Substitutions in a minibinder against CutA

A phenylalanine on a helix of CutA, a divalent-cation tolerance protein from Gammaproteobacteria, offered a broad aromatic face to a 74-residue, three-helix minibinder.

Target sequence: MNETITIFCTCPDEETAGRLAEGLVEARHAACVNILPGVRSVYRWEDRVERAREALMIIKTTSTHFFVIERWMAEHHPYDVPELVAVRAEHVSEPYLAWLRQSVSV

Starting binder sequence: NREIRLLEEVLRDLLRALAYILNNPGADEEARRRQQSRRGVDRSLPPFSSWTREQLIRRIGEVERFIERLEAQQ

Here is the predicted structure of the unmutated complex.
Amino acid sequence: MNETITIFCTCPDEETAGRLAEGLVEARHAACVNILPGVRSVYRWEDRVERAREALMIIKTTSTHFFVIERWMAEHHPYDVPELVAVRAEHVSEPYLAWLRQSVSV
Amino acid sequence: NREIRLLEEVLRDLLRALAYILNNPGADEEARRRQQSRRGVDRSLPPFSSWTREQLIRRIGEVERFIERLEAQQ
């Protein structure tokens, strides 16, 4: 039920990713967020192939927090349709799991 | 209980967004149009303001079921 998940979310730039990451950790919705700059995105928009430079957030949390983070992103993310794709962790080392769960609890 | 309270807040915001669509003709179609753009977000609007009626209904059901499962585990 309350599995460890990793959420992938793209942002227009590192400054935006940093702001969102700090907010998520401060609110205890995520245990940790990695930010990768220099993401080249290629996608179709209005029947044209578009290209953008973005930053990638890798959000570590529990499955309970997915919907909370989705609401957070609906409020704070600059995109109307932000990328939020979660994958379930097959295995998590025990000390890291303990730390992760503590980080998102009160 | 913190997790359940947080999910109840999510549910409240989803329901508020759905009520807006149901009370305002054309809002659902406007949401569909806005989702064709990755930009142009109006930060003054409440959470889920850009979601369609179908998306809101589906997510409400998912969150309700998740809360029920958490409550059953207590």

That phenylalanine, target F67, lay against binder L7 and V10 in helix 1 and R59, V63 and F66 in helix 3. Binder helix 2 and the long loop after it reached target P78 to V81. All structures and outcomes were computed, and the judgments of binding describe modelled interfaces that no experiment has checked. Substitutions refer to the binder, and each mutant was compared with its parent, the best design up to that point.

1. A19R with N23E was predicted to impair binding severely. Neither original residue, both in helix 1, had a stable contact with the target, and the mutant could not be placed reliably. The new charges may have disturbed the binder's own fold, but the contacts offered no explanation.

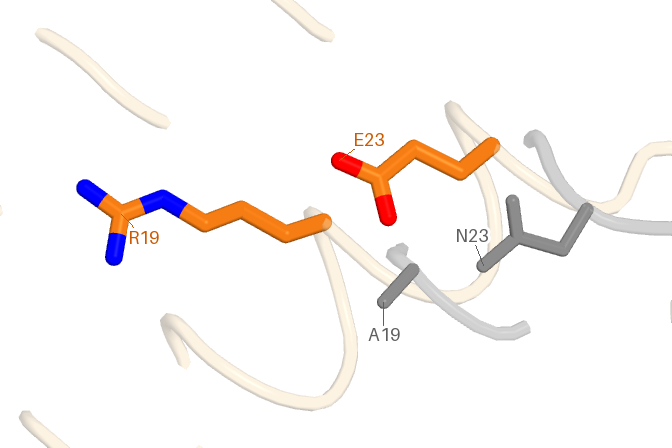
A19R and N23E, with the mutant laid onto the parent's pose and no target residue near enough to draw; close-ups show old side chains in gray, new ones in orange and target residues in blue. Each close-up shows one of several predicted models, with close polar atoms joined by dashes; the description keeps to bonds found in a majority of the models.

2. V10Y with V41M was predicted to be tolerated, with no clear gain. In helix 1, the tyrosine kept the valine's contacts with target F67 and R71, lost V68 and formed a hydrogen bond to E70. In the loop, the methionine still met target P78 but no longer D80. Gains and losses may have cancelled, and the parent was retained.

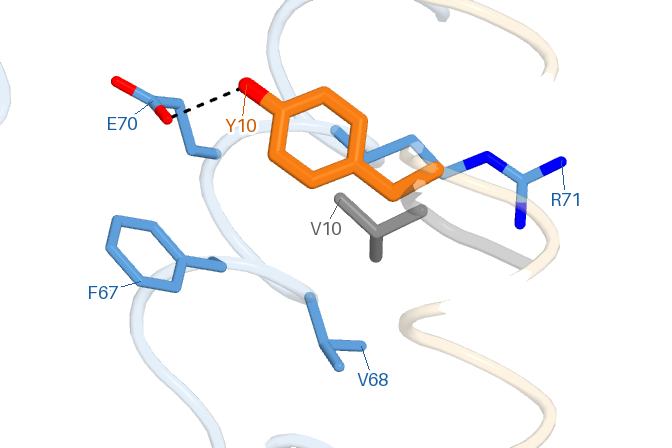
V10Y beside target F67, V68, E70 and R71.

3. Q35H with V63A was predicted to be damaging. Binder Q35 in helix 2 had rested against target V81, and V63 in helix 3 against target F67. Alanine would cover less of that ring, but the mutant had no dependable pose in which to check either change.

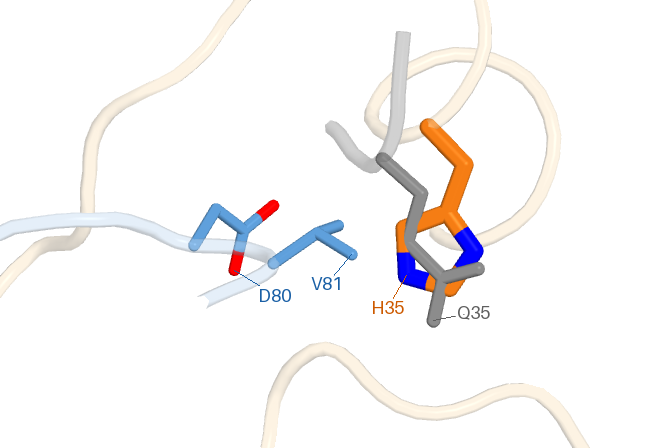
Q35H near target D80 and V81.

4. E62L with L70I, both in helix 3, was predicted to impair binding. The leucine lay against target F67, which the glutamate had only grazed. At position 70, faint contacts with target M1 and T64 dwindled to T64 alone. The contacts did not account for the decline, but extra hydrophobic contact with F67 was evidently no guarantee of a gain.

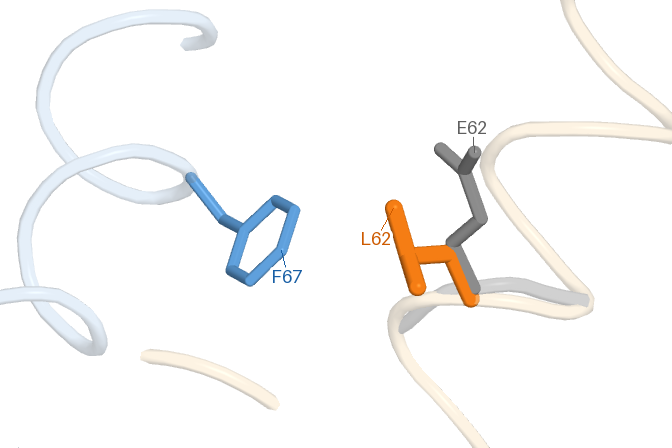
E62L beside target F67.

5. For R43S with R59E, the predicted effect was damaging, and the binder's position became uncertain. Loop residue R43 had sat near the like charge of target R19, while R59 in helix 3 had lain against target F67 and formed a salt bridge with E70. A glutamate facing E70 could turn attraction into repulsion, although the pairing left the cause open.

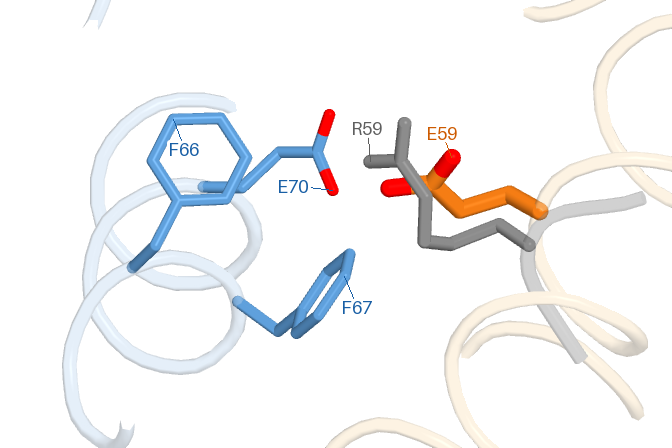
R59E near target F66, F67 and E70.

6. R59I alone was predicted to impair binding severely, again leaving no reliable pose. Arginine can lay its long aliphatic stem against target F67 while its charged tip reaches E70, whereas isoleucine is short, branched and neutral. With the previous mutant, this suggested that the position needed reach and positive charge.

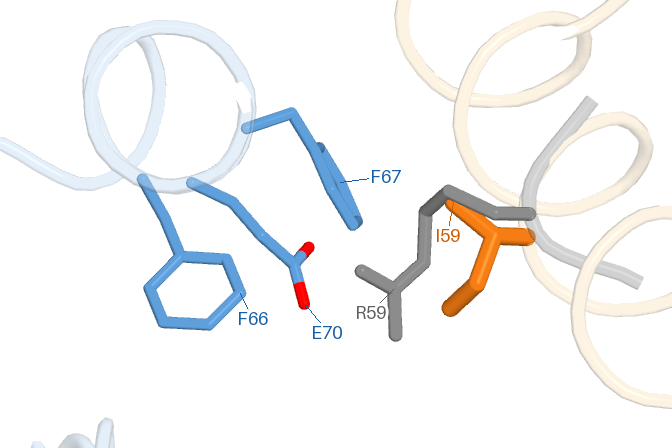
R59I near target F66, F67 and E70.

7. L6I with R34Q was predicted to be highly damaging. Binder L6 in helix 1 had contacted target H29, and R34 in helix 2 had formed a salt bridge with target D80. Glutamine lacks the charge for that bridge, and isoleucine branches closer to the backbone than leucine. Either could have mattered, and no convincing complex emerged to distinguish them.

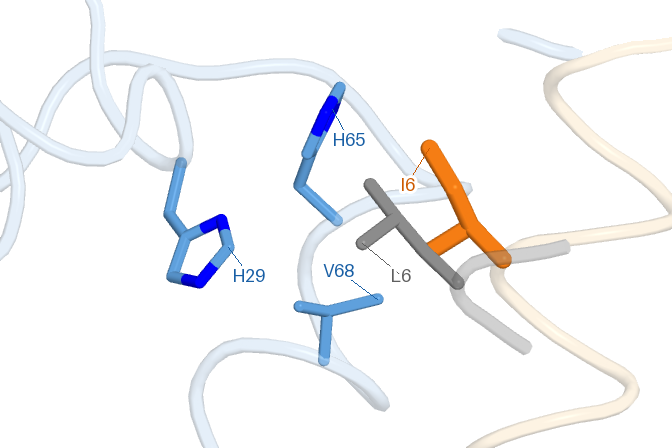
L6I near target H29, H65 and V68.

8. G40E with F66M left predicted binding about the same. The loop glutamate only brushed target P78 and D80, little more than the glycine had done. In helix 3, methionine preserved the phenylalanine's contacts with target T64 and F67 but lost M1, suggesting that an aromatic ring was dispensable here. Neither substitution was kept.

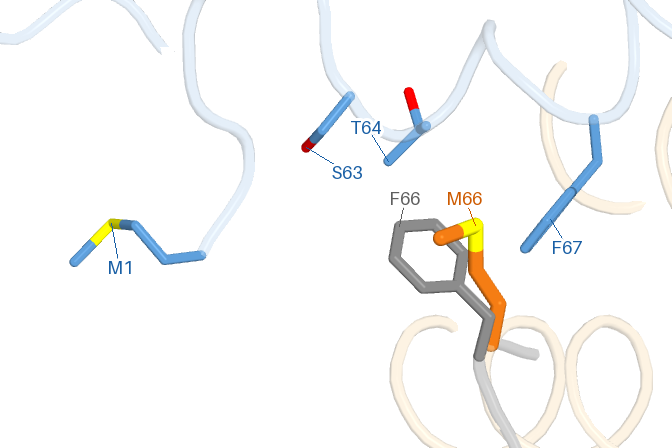
F66M among target M1, S63, T64 and F67.

9. R38Y was predicted to impair binding. The loop arginine had lain against target Y43 and Y79 and formed a salt bridge with E54, whereas the tyrosine made no lasting contact. Aromatic residues beside an acid suit a long, positively charged side chain, which probably explained why another ring was a poor replacement.

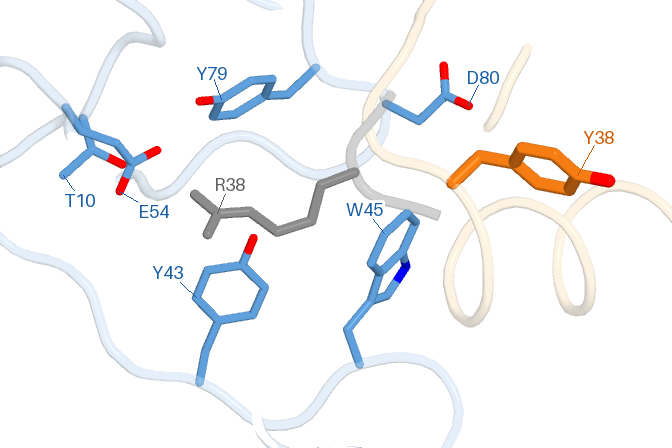
R38Y near target Y43, W45, E54, Y79 and D80.

10. V41A was predicted to improve binding, and this mutant became the parent. The loop valine had touched target P78 and D80. Alanine kept both contacts, added Y79 and formed a backbone-to-backbone hydrogen bond with P78, while binder R43 gained a hydrogen bond to the backbone of target H76. The smaller side chain probably let the two main chains approach more closely, a benefit not seen with methionine in mutant 2.

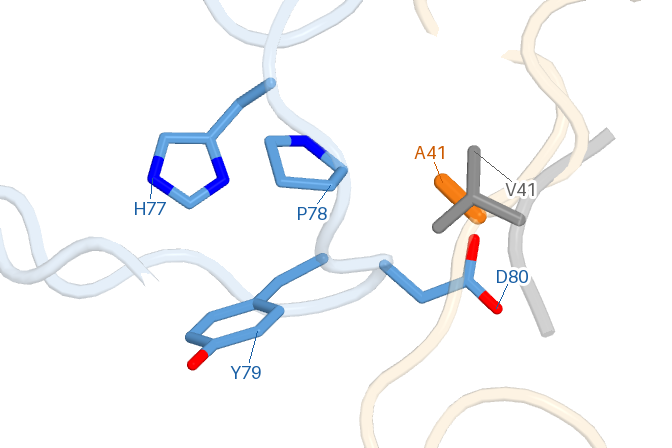
V41A beside target H77, P78, Y79 and D80.

11. D13N with P47F was predicted to be tolerated but brought no advantage, so the parent stood. Asparagine in helix 1 gave up the aspartate's salt bridge with target R71, although binder E9 formed one instead. In the loop, phenylalanine added target R71 to the proline's contacts with A74 and E75. These gains may have offset the lost bridge and the reduced packing of binder A41.

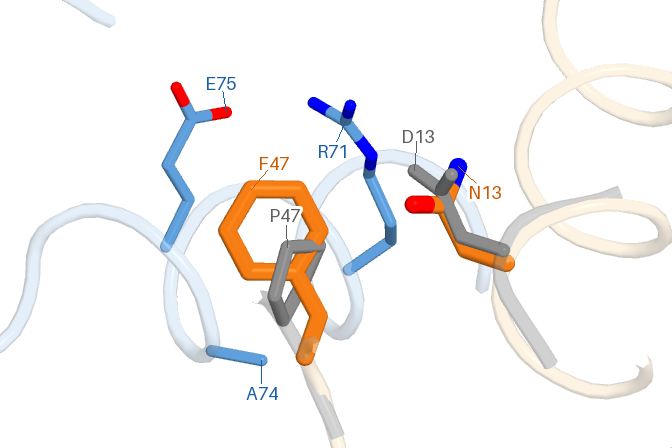
P47F and D13N near target R71, A74 and E75.

12. E3V with L15R, both in helix 1, was predicted to be advantageous, and both were carried forward. The glutamate had touched target T64 and formed a hydrogen bond to N2. Valine lost that bond but nestled among target T64, H65 and V106, and binder L7 gained contact with target V68. Position 15 had no consistent target contact before or after. Better nonpolar packing at position 3 was thus a plausible explanation, though an indirect effect of R15 could not be excluded.

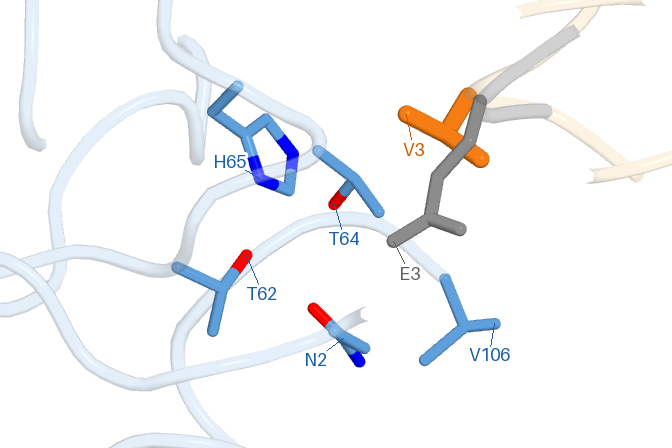
E3V among target N2, T62, T64, H65 and V106.

13. V3E with W51M was predicted to impair binding. Restoring the glutamate left only target T64 in contact, and binder L7 lost target V68 again. In the loop, methionine failed to maintain the tryptophan's contact with target E70. The result was consistent with a preference for valine at position 3, but the loss of the large ring could also have contributed.

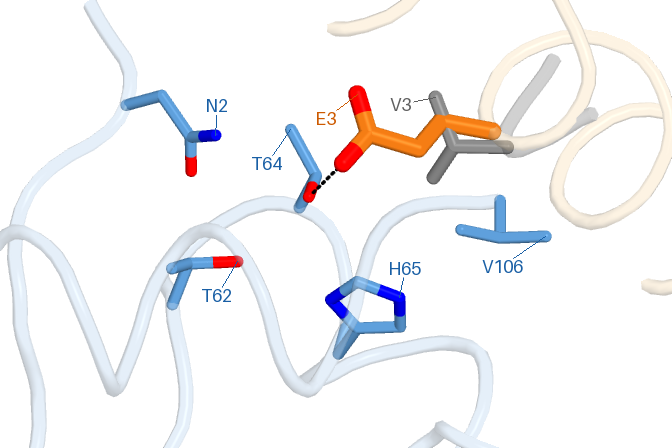
V3E among target N2, T62, T64, H65 and V106.

14. F66M, now on its own, made no appreciable difference to predicted binding and was not adopted. As in mutant 8, methionine held target T64 and F67 and released M1, and here binder E62 also settled against F67. A flexible nonpolar chain apparently served as well as the ring.

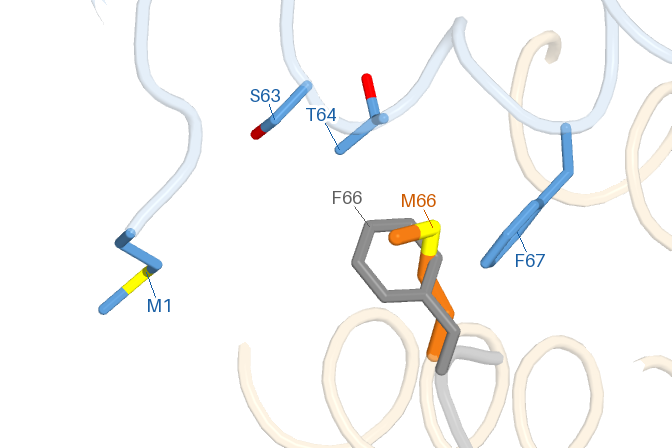
F66M near target M1, S63, T64 and F67.

15. L6M was predicted to be tolerated, without improving on the parent. Leucine in helix 1 had touched both target H29 and V68, whereas methionine kept only V68. Direct contact with the histidine therefore seemed dispensable, at least with this flexible side chain.

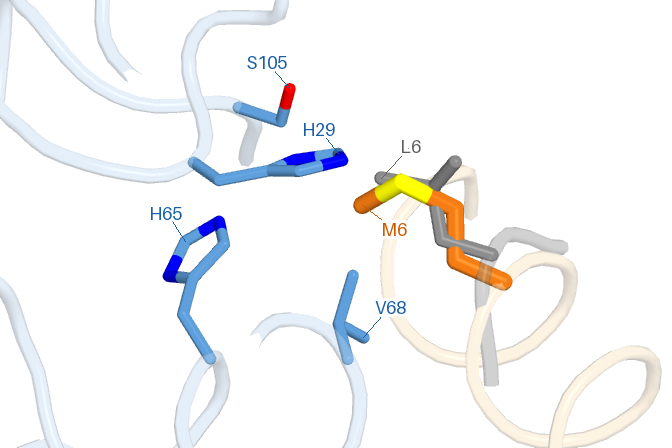
L6M near target H29, H65, V68 and S105.

16. L6F with V10I was predicted to be severely damaging. Phenylalanine retained target H29 and V68, and isoleucine added target F67 to the valine's contacts with V68 and R71. Elsewhere, binder R2 lost target S105 and binder L7 lost target V68. Enlarging neighbouring helix 1 residues together may have spoiled the fit, although the contacts hardly explained so large a decline. Since position 10 had accepted tyrosine in mutant 2, bulk there alone was an unlikely cause.

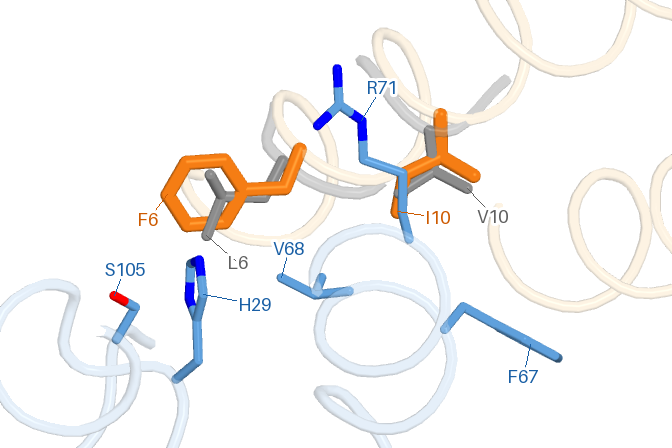
V10I and L6F near target H29, F67, V68, R71 and S105.

17. V63S with R69Q, both in helix 3, was predicted to impair binding. Serine barely reached target F67, which the valine had packed against, while glutamine preserved the arginine's contact with target M1. Together with mutant 3, this suggested that position 63 needed enough nonpolar bulk to meet the ring, though neither mutant tested that in isolation.

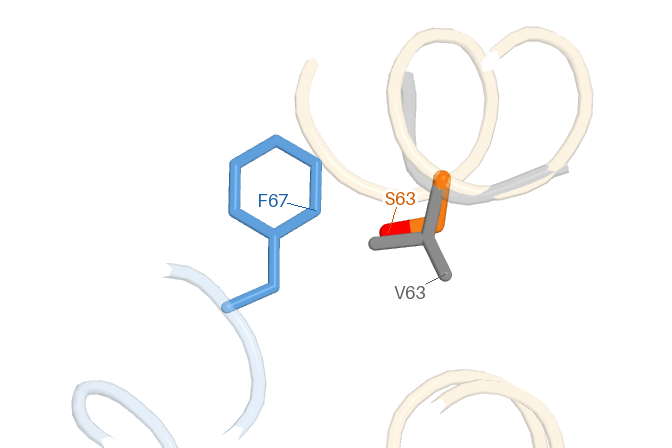
V63S beside target F67.

18. P47L with F66L was predicted to improve binding, giving a new parent. The loop leucine added target R71 to the proline's contacts with A74 and E75, and the helix 3 leucine kept target T64 and F67 while losing M1. Binder R39 gained a backbone hydrogen bond with target D80, and binder E62 met F67. Similar contacts had appeared without benefit in the P47F and F66M mutants, so leucine's shape may have fitted better at one or both sites.

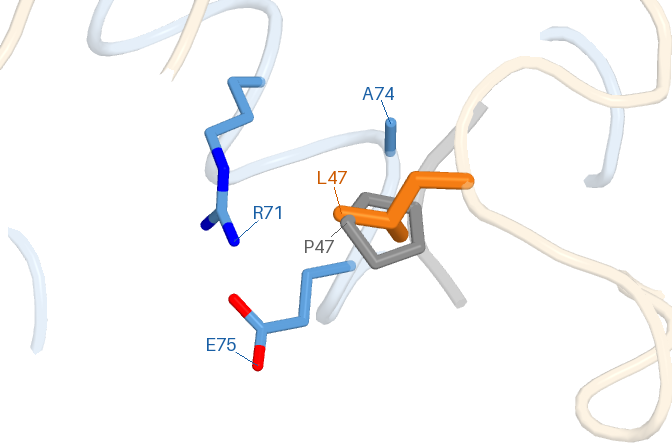
P47L beside target R71, A74 and E75.

19. L7E with R43L was predicted to impair binding severely, and the parent was kept. Leucine 7 in helix 1 had contacted target F67 and V68, but glutamate retained only V68, and binder L6 and L66 lost target V68 and T64, respectively. The new loop leucine only skimmed target E75 and H77, where the arginine had by then no stable contact. A charge in the hydrophobic patch was the likelier cause, although it was not tested alone.

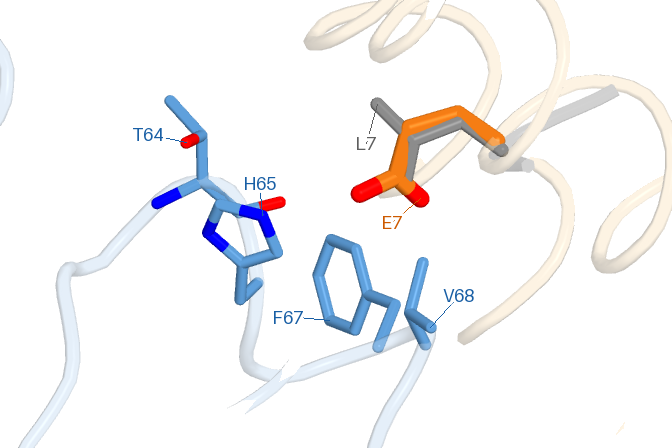
L7E among target T64, H65, F67 and V68.

The best design overall was mutant 18, which carried E3V, L15R, V41A, P47L and F66L. Its interface was modelled with confidence, and it was predicted to bind far better than the starting design.

Final binder sequence: NRVIRLLEEVLRDLRRALAYILNNPGADEEARRRQQSRRGADRSLPLFSSWTREQLIRRIGEVERLIERLEAQQ

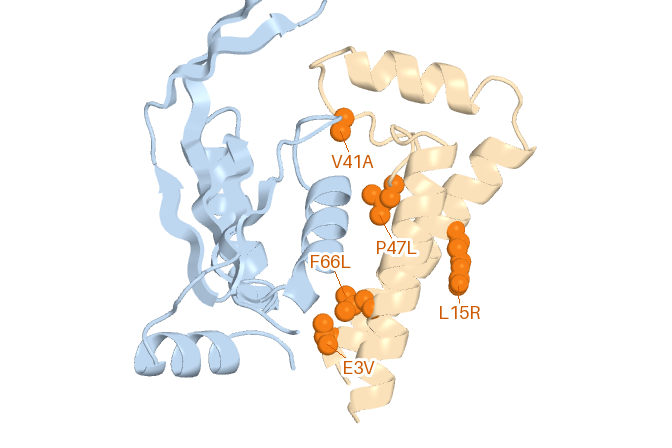
The whole final complex, with the target in pale blue, the binder in pale orange and the side chains that differ from the start as orange spheres.

Against this target, the predictions favored nonpolar side chains of moderate size around target T64, F67 and V68: binder V3, L6, L7, V10, V63 and L66, with methionine tolerated in place of leucine at position 6 and of phenylalanine at 66. They favored long, positive side chains where acids adjoined aromatic residues, with binder R59 reaching target E70 beside F67 and binder R38 reaching target E54 beside Y79. In the loop, they favored a small residue at position 41, where the backbone bonded to target P78, and the best design placed L47 against target R71, A74 and E75.

The clearest changes to avoid were replacements of R38 or R59. On the weaker evidence of paired substitutions, the predictions also disfavored a charge at position 7, a smaller residue at 63, enlargement of 6 and 10 together, and loss of R34 near target D80 or W51 near target E70.